Scientist: Which surface of the target does this binder cover? The target is an HPt domain-containing protein from Flammeovirga, and the binder is a 68-residue minibinder.

Target sequence: METNYLKTYRTIPLIKQNVWIKIKNFVREEQLGKLLHTFEDDLNELISKAKFSVQTKKKEELDSCLHTLKGIAGTIGASRLQIMAKEAESLDINTINENHFIEKIEKCGIDSLREMTKL

Starting binder sequence: VSRRRRRRRRRRYTRFQNLLRAEIYRLLLRLFGGLGEGPSEEEAAEEVEEMSEEEDEILDDIIPFLLS

Colleague: It covers a mostly helical face, with a greasy centre and charged edges. The target's F26, L35, F39, I72 and I76 supply much of the grease. Its K22, R28 and K34 bring positive charge, and D41, D42 and E45 make one end acidic. The binder lays its helix 2 along this face, with helix 4 beside the target's K22, I23 and F26. The structures here are predicted, and the binding outcomes are computed from them, not measured at a bench.

Scientist: Trial 1 joins two swaps on helix 2, L19F + L27A. How does the pair do against the starting design?

Colleague: It outperforms the start in silico, so both swaps are carried forward. L19 packs against the target's K34 and L35; F19 keeps those and adds Q31 and T38. A27 still touches the target's F26, as L27 does. A broad aromatic ring plausibly suits the area around L35, but the swaps come together, so neither earns the credit alone.

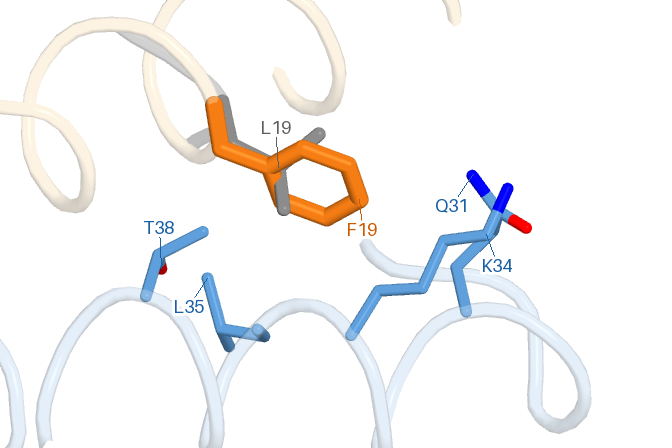
Close-up of L19F, with the old side chain gray, the new one orange, and the target's Q31, K34, L35 and T38 blue. Throughout, dashed lines are the polar contacts of just the one model drawn; the text follows the consensus of the predictions, so the two can differ.

Scientist: Trial 2 is L20F, next door on helix 2. What changes?

Colleague: Predicted affinity hardly moves, and the running best stays as it is. L20 packs on the target's L35, while F20 also reaches I23, V27 and T75. The binder's R30 gains an H-bond to the backbone of the target's F26. My inference is that the site tolerates the larger greasy ring without rewarding it.

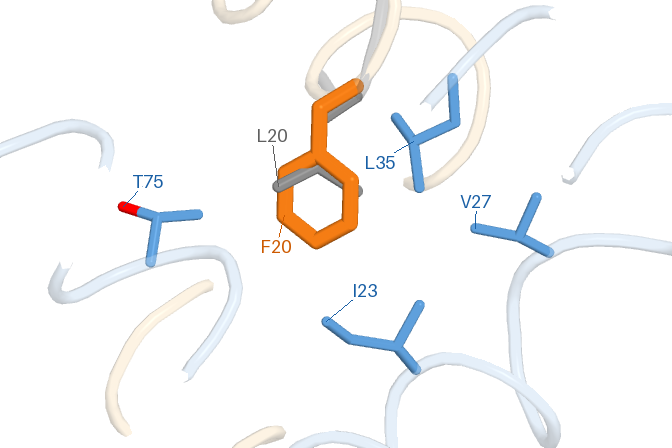
Close-up of L20F beside the target's I23, V27, L35 and T75.

Scientist: Trial 3 moves to helix 4 with L67Y. Does the hydroxyl-bearing ring fit there?

Colleague: It is expected to be a much weaker binder, so L67 stays. L67 rests against the target's K22 and I23; Y67 gives up both and packs on T75 instead. The likely problem is that a bulkier, more polar side chain can't replace leucine's compact greasy contact.

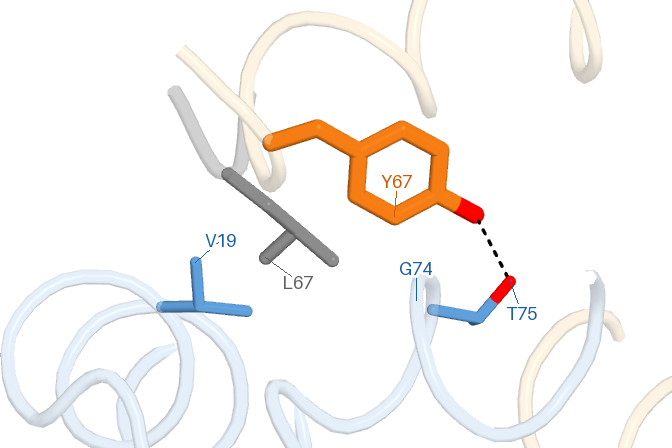
Close-up of L67Y, with the old binder laid onto the new pose and the target's V19, G74 and T75 drawn.

Scientist: Trial 4 pairs R15Q + L20Y, both on helix 2. How does that compare?

Colleague: It underperforms the running best in silico by a wide margin and is dropped. R15 has a salt bridge with the target's E45, which Q15 lacks, though the backbone H-bond to D42 survives. Y20 packs on I23, L35 and T75, more than L20 manages. Losing positive charge beside an acidic patch may hurt, as may tyrosine's polar group, but the pair can't separate them.

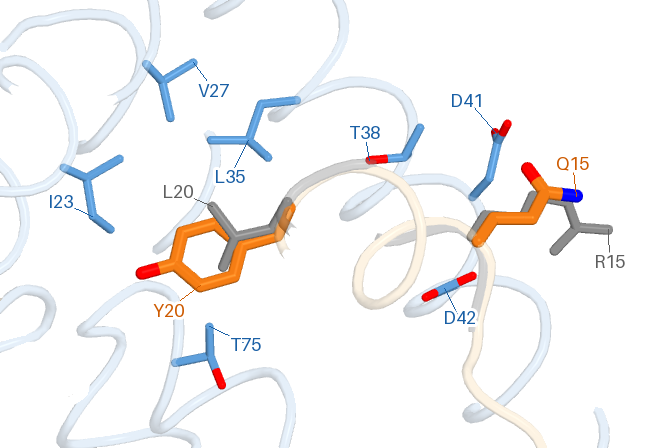
Close-up of R15Q + L20Y near the target's I23, V27, L35, T38, D41, D42 and T75.

Scientist: Trial 5 is E23Y, at the middle of helix 2. What does the ring do there?

Colleague: It is expected to reduce affinity greatly, so E23 remains. E23 packs on the target's V27 and Q31 and H-bonds to Q31. Y23 keeps that packing, adds F26, and H-bonds to the backbone of R28 instead. Meanwhile the binder's F19 loses Q31, and its R30 no longer packs on R28. Perhaps the ring's bulk disturbs its neighbours.

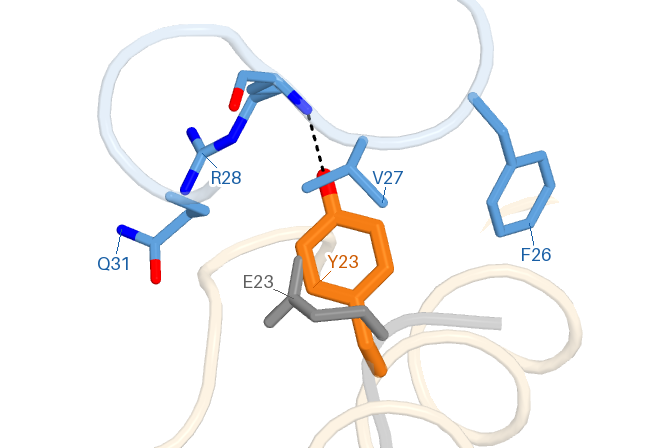
Close-up of E23Y beside the target's F26, V27, R28 and Q31.

Scientist: Trial 6 combines R30A on helix 2 with L67I on helix 4. What is the verdict?

Colleague: The double swap is expected to be a weaker binder, and neither change is kept. R30 packs on the target's R28 despite their like charges; A30 has no steady contact. I67 keeps I23 and gains T75 but loses K22. The shorter side chain at 30 and the reshaped one at 67 could each contribute, and this trial can't apportion the loss.

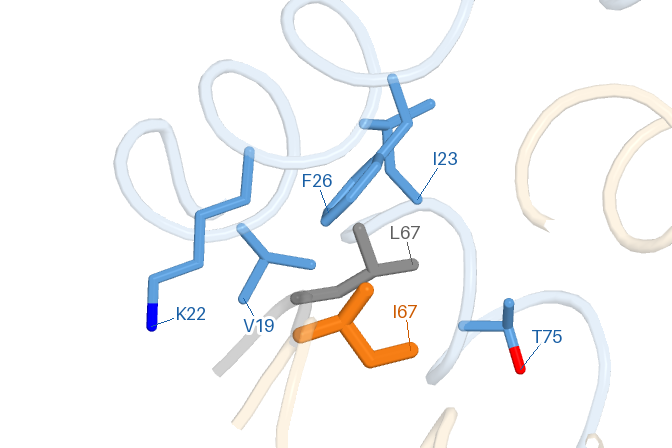
Close-up of L67I with the target's V19, K22, I23, F26 and T75.

Scientist: Trial 7 is R15K + F19E. Here position 15 stays positive while position 19 becomes negative. Does that work?

Colleague: No, it underperforms the running best in silico. E19 forms a salt bridge with the target's K34 and still packs on K34 and L35, but F19's contacts with Q31 and T38 go. K15 keeps the backbone H-bond to D42 without R15's salt bridge to E45. One new charge pair probably doesn't repay the lost aromatic surface, though the lysine may share the blame.

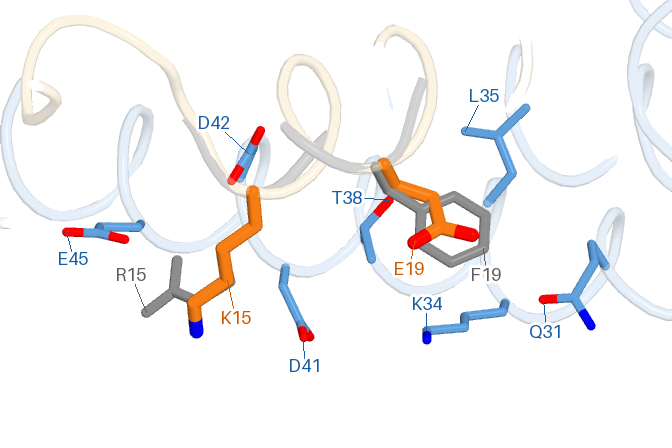
Close-up of R15K + F19E near the target's Q31, K34, L35, T38, D41, D42 and E45.

Scientist: Trial 8 takes E37G in a loop together with E41Q on helix 3. What happens when both negative charges go?

Colleague: The predictions call it level, and the running best is unchanged. E41 has a salt bridge with the target's K34 and an H-bond to Q31; Q41 keeps only a faint touch on Q31. E37 is merely near R28, and G37 has no steady contact. These edge contacts seem to matter little here, although two opposing effects could also cancel.

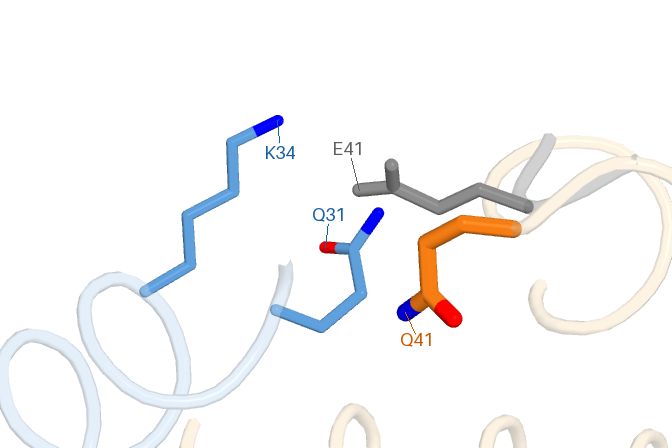
Close-up of E41Q beside the target's Q31 and K34.

Scientist: Trial 9 is Q17E + E23Q, which trades a neutral side chain for a charged one and the reverse. Which way does it go?

Colleague: Neither way: predicted binding is about equal, so neither swap is carried forward. E17 packs on the target's I72 just as Q17 does. Q23 still packs on V27 and Q31 but loses the H-bond to Q31. Similar side-chain size may explain the tolerance at both positions.

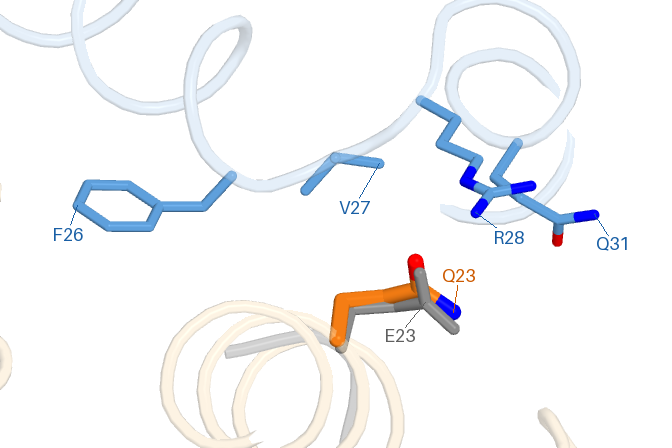
Close-up of E23Q with the target's F26, V27, R28 and Q31.

Scientist: Trial 10 is F16V, near the start of helix 2. How much does the ring matter?

Colleague: A great deal, by the predictions: V16 is expected to be a far weaker binder, and F16 stays. F16 packs on the target's L35, T38, F39, I72, T75 and I76. V16 retains T38, F39 and I72 and touches D42, but misses L35, T75 and I76. The backbone H-bond to D42 persists, so the likely cost is the smaller greasy surface.

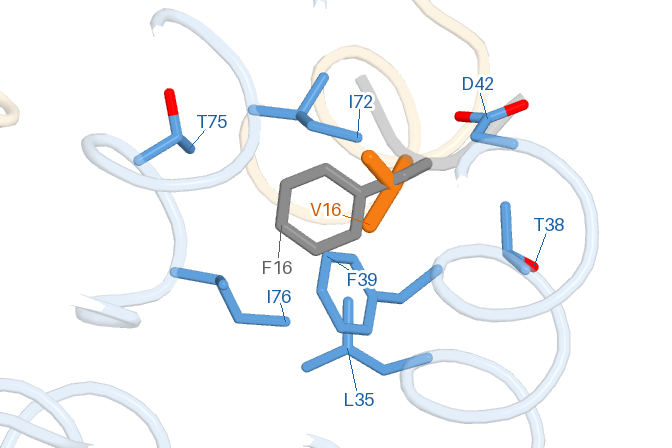
Close-up of F16V among the target's L35, T38, F39, D42, I72, T75 and I76.

Scientist: Trial 11 is R26Y on helix 2, close to the target's R28. Is a neutral ring preferable to a positive charge there?

Colleague: Not in these predictions; it is expected to reduce affinity, and R26 is retained. R26 only grazes the target's Q31, whereas Y26 packs on R28. The binder's E23 turns from Q31 to a salt bridge with R28, and its A27 loses F26. These contacts both come and go, so they don't clearly explain the drop.

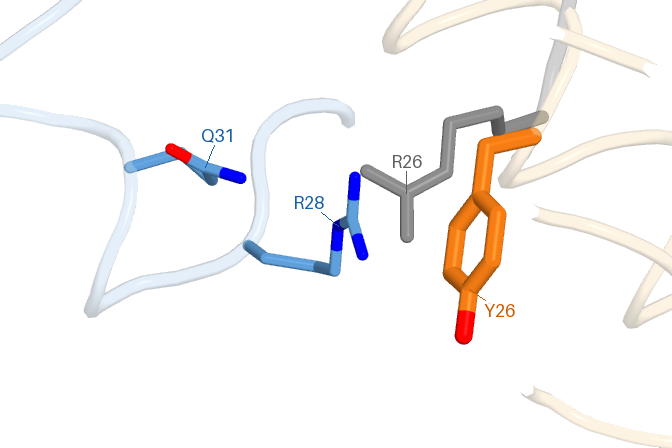
Close-up of R26Y beside the target's R28 and Q31.

Scientist: Trial 12 brings R15L + E37W. What do two greasy side chains do in place of charged ones?

Colleague: They make a weaker binder in silico, so both are left behind. L15 packs on the target's T38 and keeps the backbone H-bond to D42, but it can't form R15's salt bridge with E45. W37 finds no steady contact. An uncharged side chain probably suits the acidic end poorly, yet W37 could also be at fault.

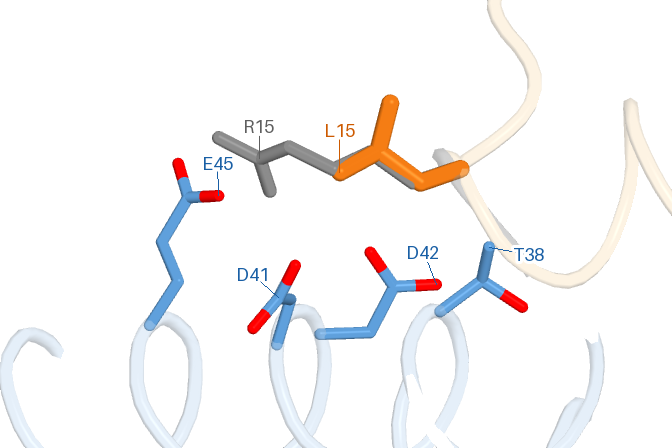
Close-up of R15L near the target's T38, D41, D42 and E45.

Scientist: Trial 13 is T14Y, in the loop just before helix 2. Does a larger side chain help there?

Colleague: It is expected to be a much weaker binder, and T14 stays. T14 both packs on and H-bonds to the target's D42. Y14 spreads over D42, E45, L46 and T68 but loses that H-bond. More contact doesn't mean better binding here; the small polar side chain seems to suit D42 better than a bulky ring.

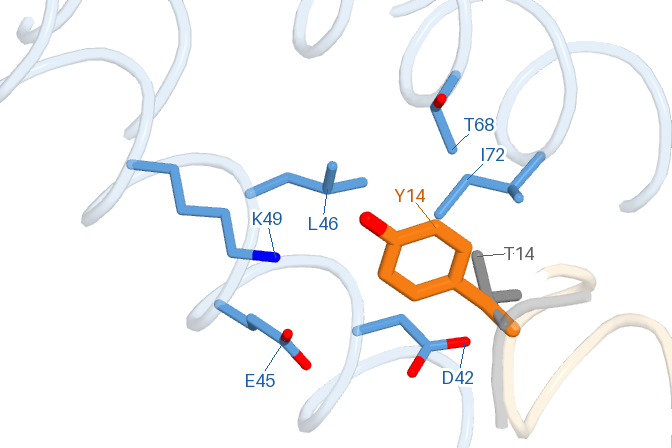
Close-up of T14Y with the target's D42, E45, L46, K49, T68 and I72.

Scientist: Trial 14 is F19G, which removes the side chain at 19. What does that show?

Colleague: Predicted affinity falls, so F19 is kept. F19 packs on the target's Q31, K34, L35 and T38, while G19 only brushes L35. Since this swap stands alone, it suggests that the ring's packing does useful work.

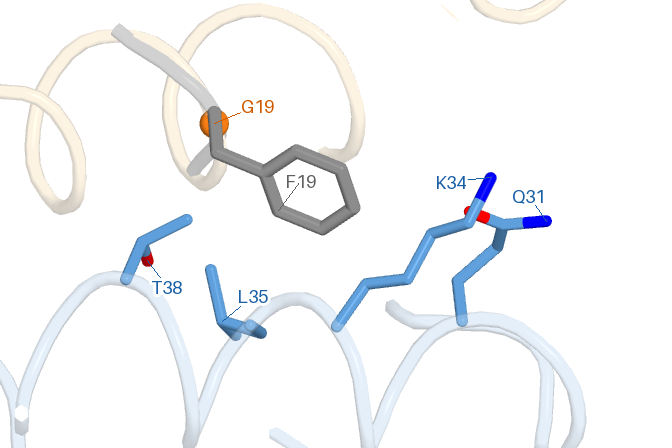
Close-up of F19G beside the target's Q31, K34, L35 and T38.

Scientist: Trial 15 is I24M, facing the target's F26. What does exchanging one greasy side chain for another do?

Colleague: It is expected to enhance affinity, and M24 joins F19 and A27 in the running best. M24 packs on F26, as I24 does. Around it, the binder's L31 also comes to pack on F26, and R30 H-bonds to that residue's backbone. Methionine's longer, unbranched chain may fit better beside the aromatic ring.

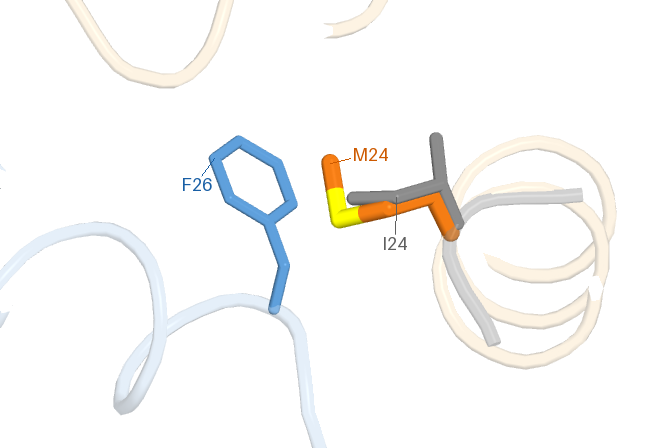
Close-up of I24M against the target's F26.

Scientist: Trial 16 is Q17S, now with M24 in place. Can a shorter polar side chain serve?

Colleague: It underperforms the running best by a wide margin in silico, so Q17 stays. Q17 packs on the target's I72, which S17 scarcely reaches. The binder's R15 gains salt bridges with D42 and E45, but they don't rescue the prediction. Serine is probably too short for this spot.

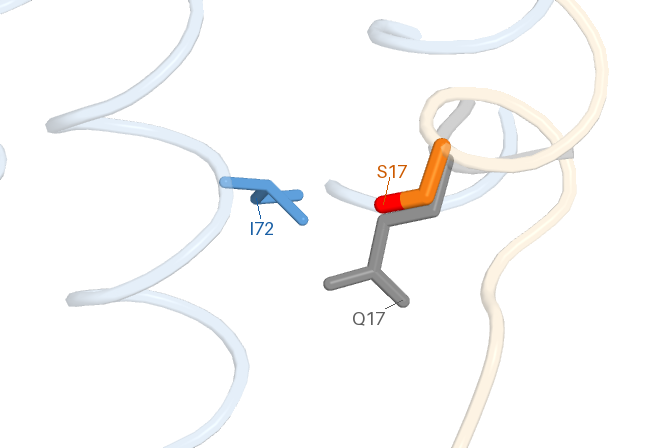
Close-up of Q17S beside the target's I72.

Scientist: Trial 17 is Q17S + L20F. Does the larger ring at 20 offset the shorter side chain at 17?

Colleague: No, a much weaker binder is again expected, and the running best stands. S17 again has little hold on I72. F20 packs on the target's I23, L35 and T75, where L20 has L35. The binder's E41 also loses its contacts with Q31 and K34. Since Q17S alone fares badly, it probably accounts for much of this loss.

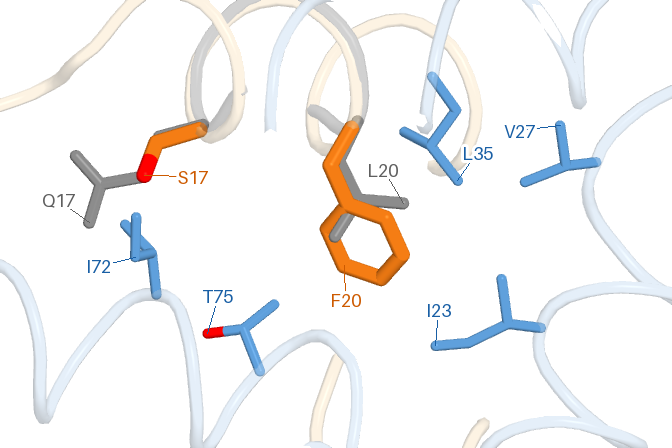
Close-up of Q17S + L20F near the target's I23, V27, L35, I72 and T75.

Scientist: Which design is best overall, then?

Colleague: The one carrying L19F, L27A and I24M. It is expected to be a far stronger binder than the start, though actual binding is unknown.

Final binder sequence: VSRRRRRRRRRRYTRFQNFLRAEMYRALLRLFGGLGEGPSEEEAAEEVEEMSEEEDEILDDIIPFLLS

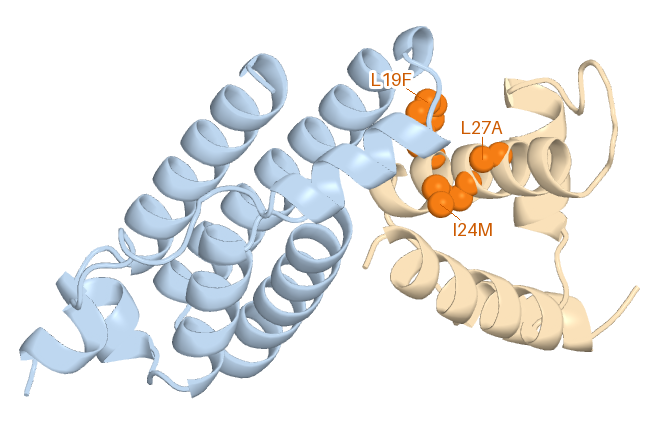
The whole final complex, with the target pale blue, the binder pale orange, and the side chains that differ from the start shown as orange spheres.

Scientist: What does this target want from a binder?

Colleague: The predictions favor a greasy core with fitting polar edges. Position 16 needs a large aromatic side chain to fill the groove around the target's L35, F39, I72 and I76; valine is too small. Position 19 favors phenylalanine over glycine, and probably over glutamate, beside L35. At 24, methionine is preferred to isoleucine against F26. At 67, leucine is the safe choice: tyrosine fares badly, and isoleucine is doubtful because it was paired with R30A.

At 17, the side chain should be long enough to pack on I72. Glutamine does this and glutamate seems tolerated, but serine should be avoided. Position 14 wants small, polar threonine near D42, not tyrosine. Arginine at 15 suits the acidic end, although every alternative there came with another swap.

Position 20 accepts leucine or phenylalanine, with tyrosine doubtful. Position 23 seems to accept glutamate or glutamine but not tyrosine, and at 26 arginine is favored over tyrosine. The charge at 41 looks dispensable. Above all, don't judge a swap by added contacts alone: T14Y gains packing and still loses much of its predicted affinity.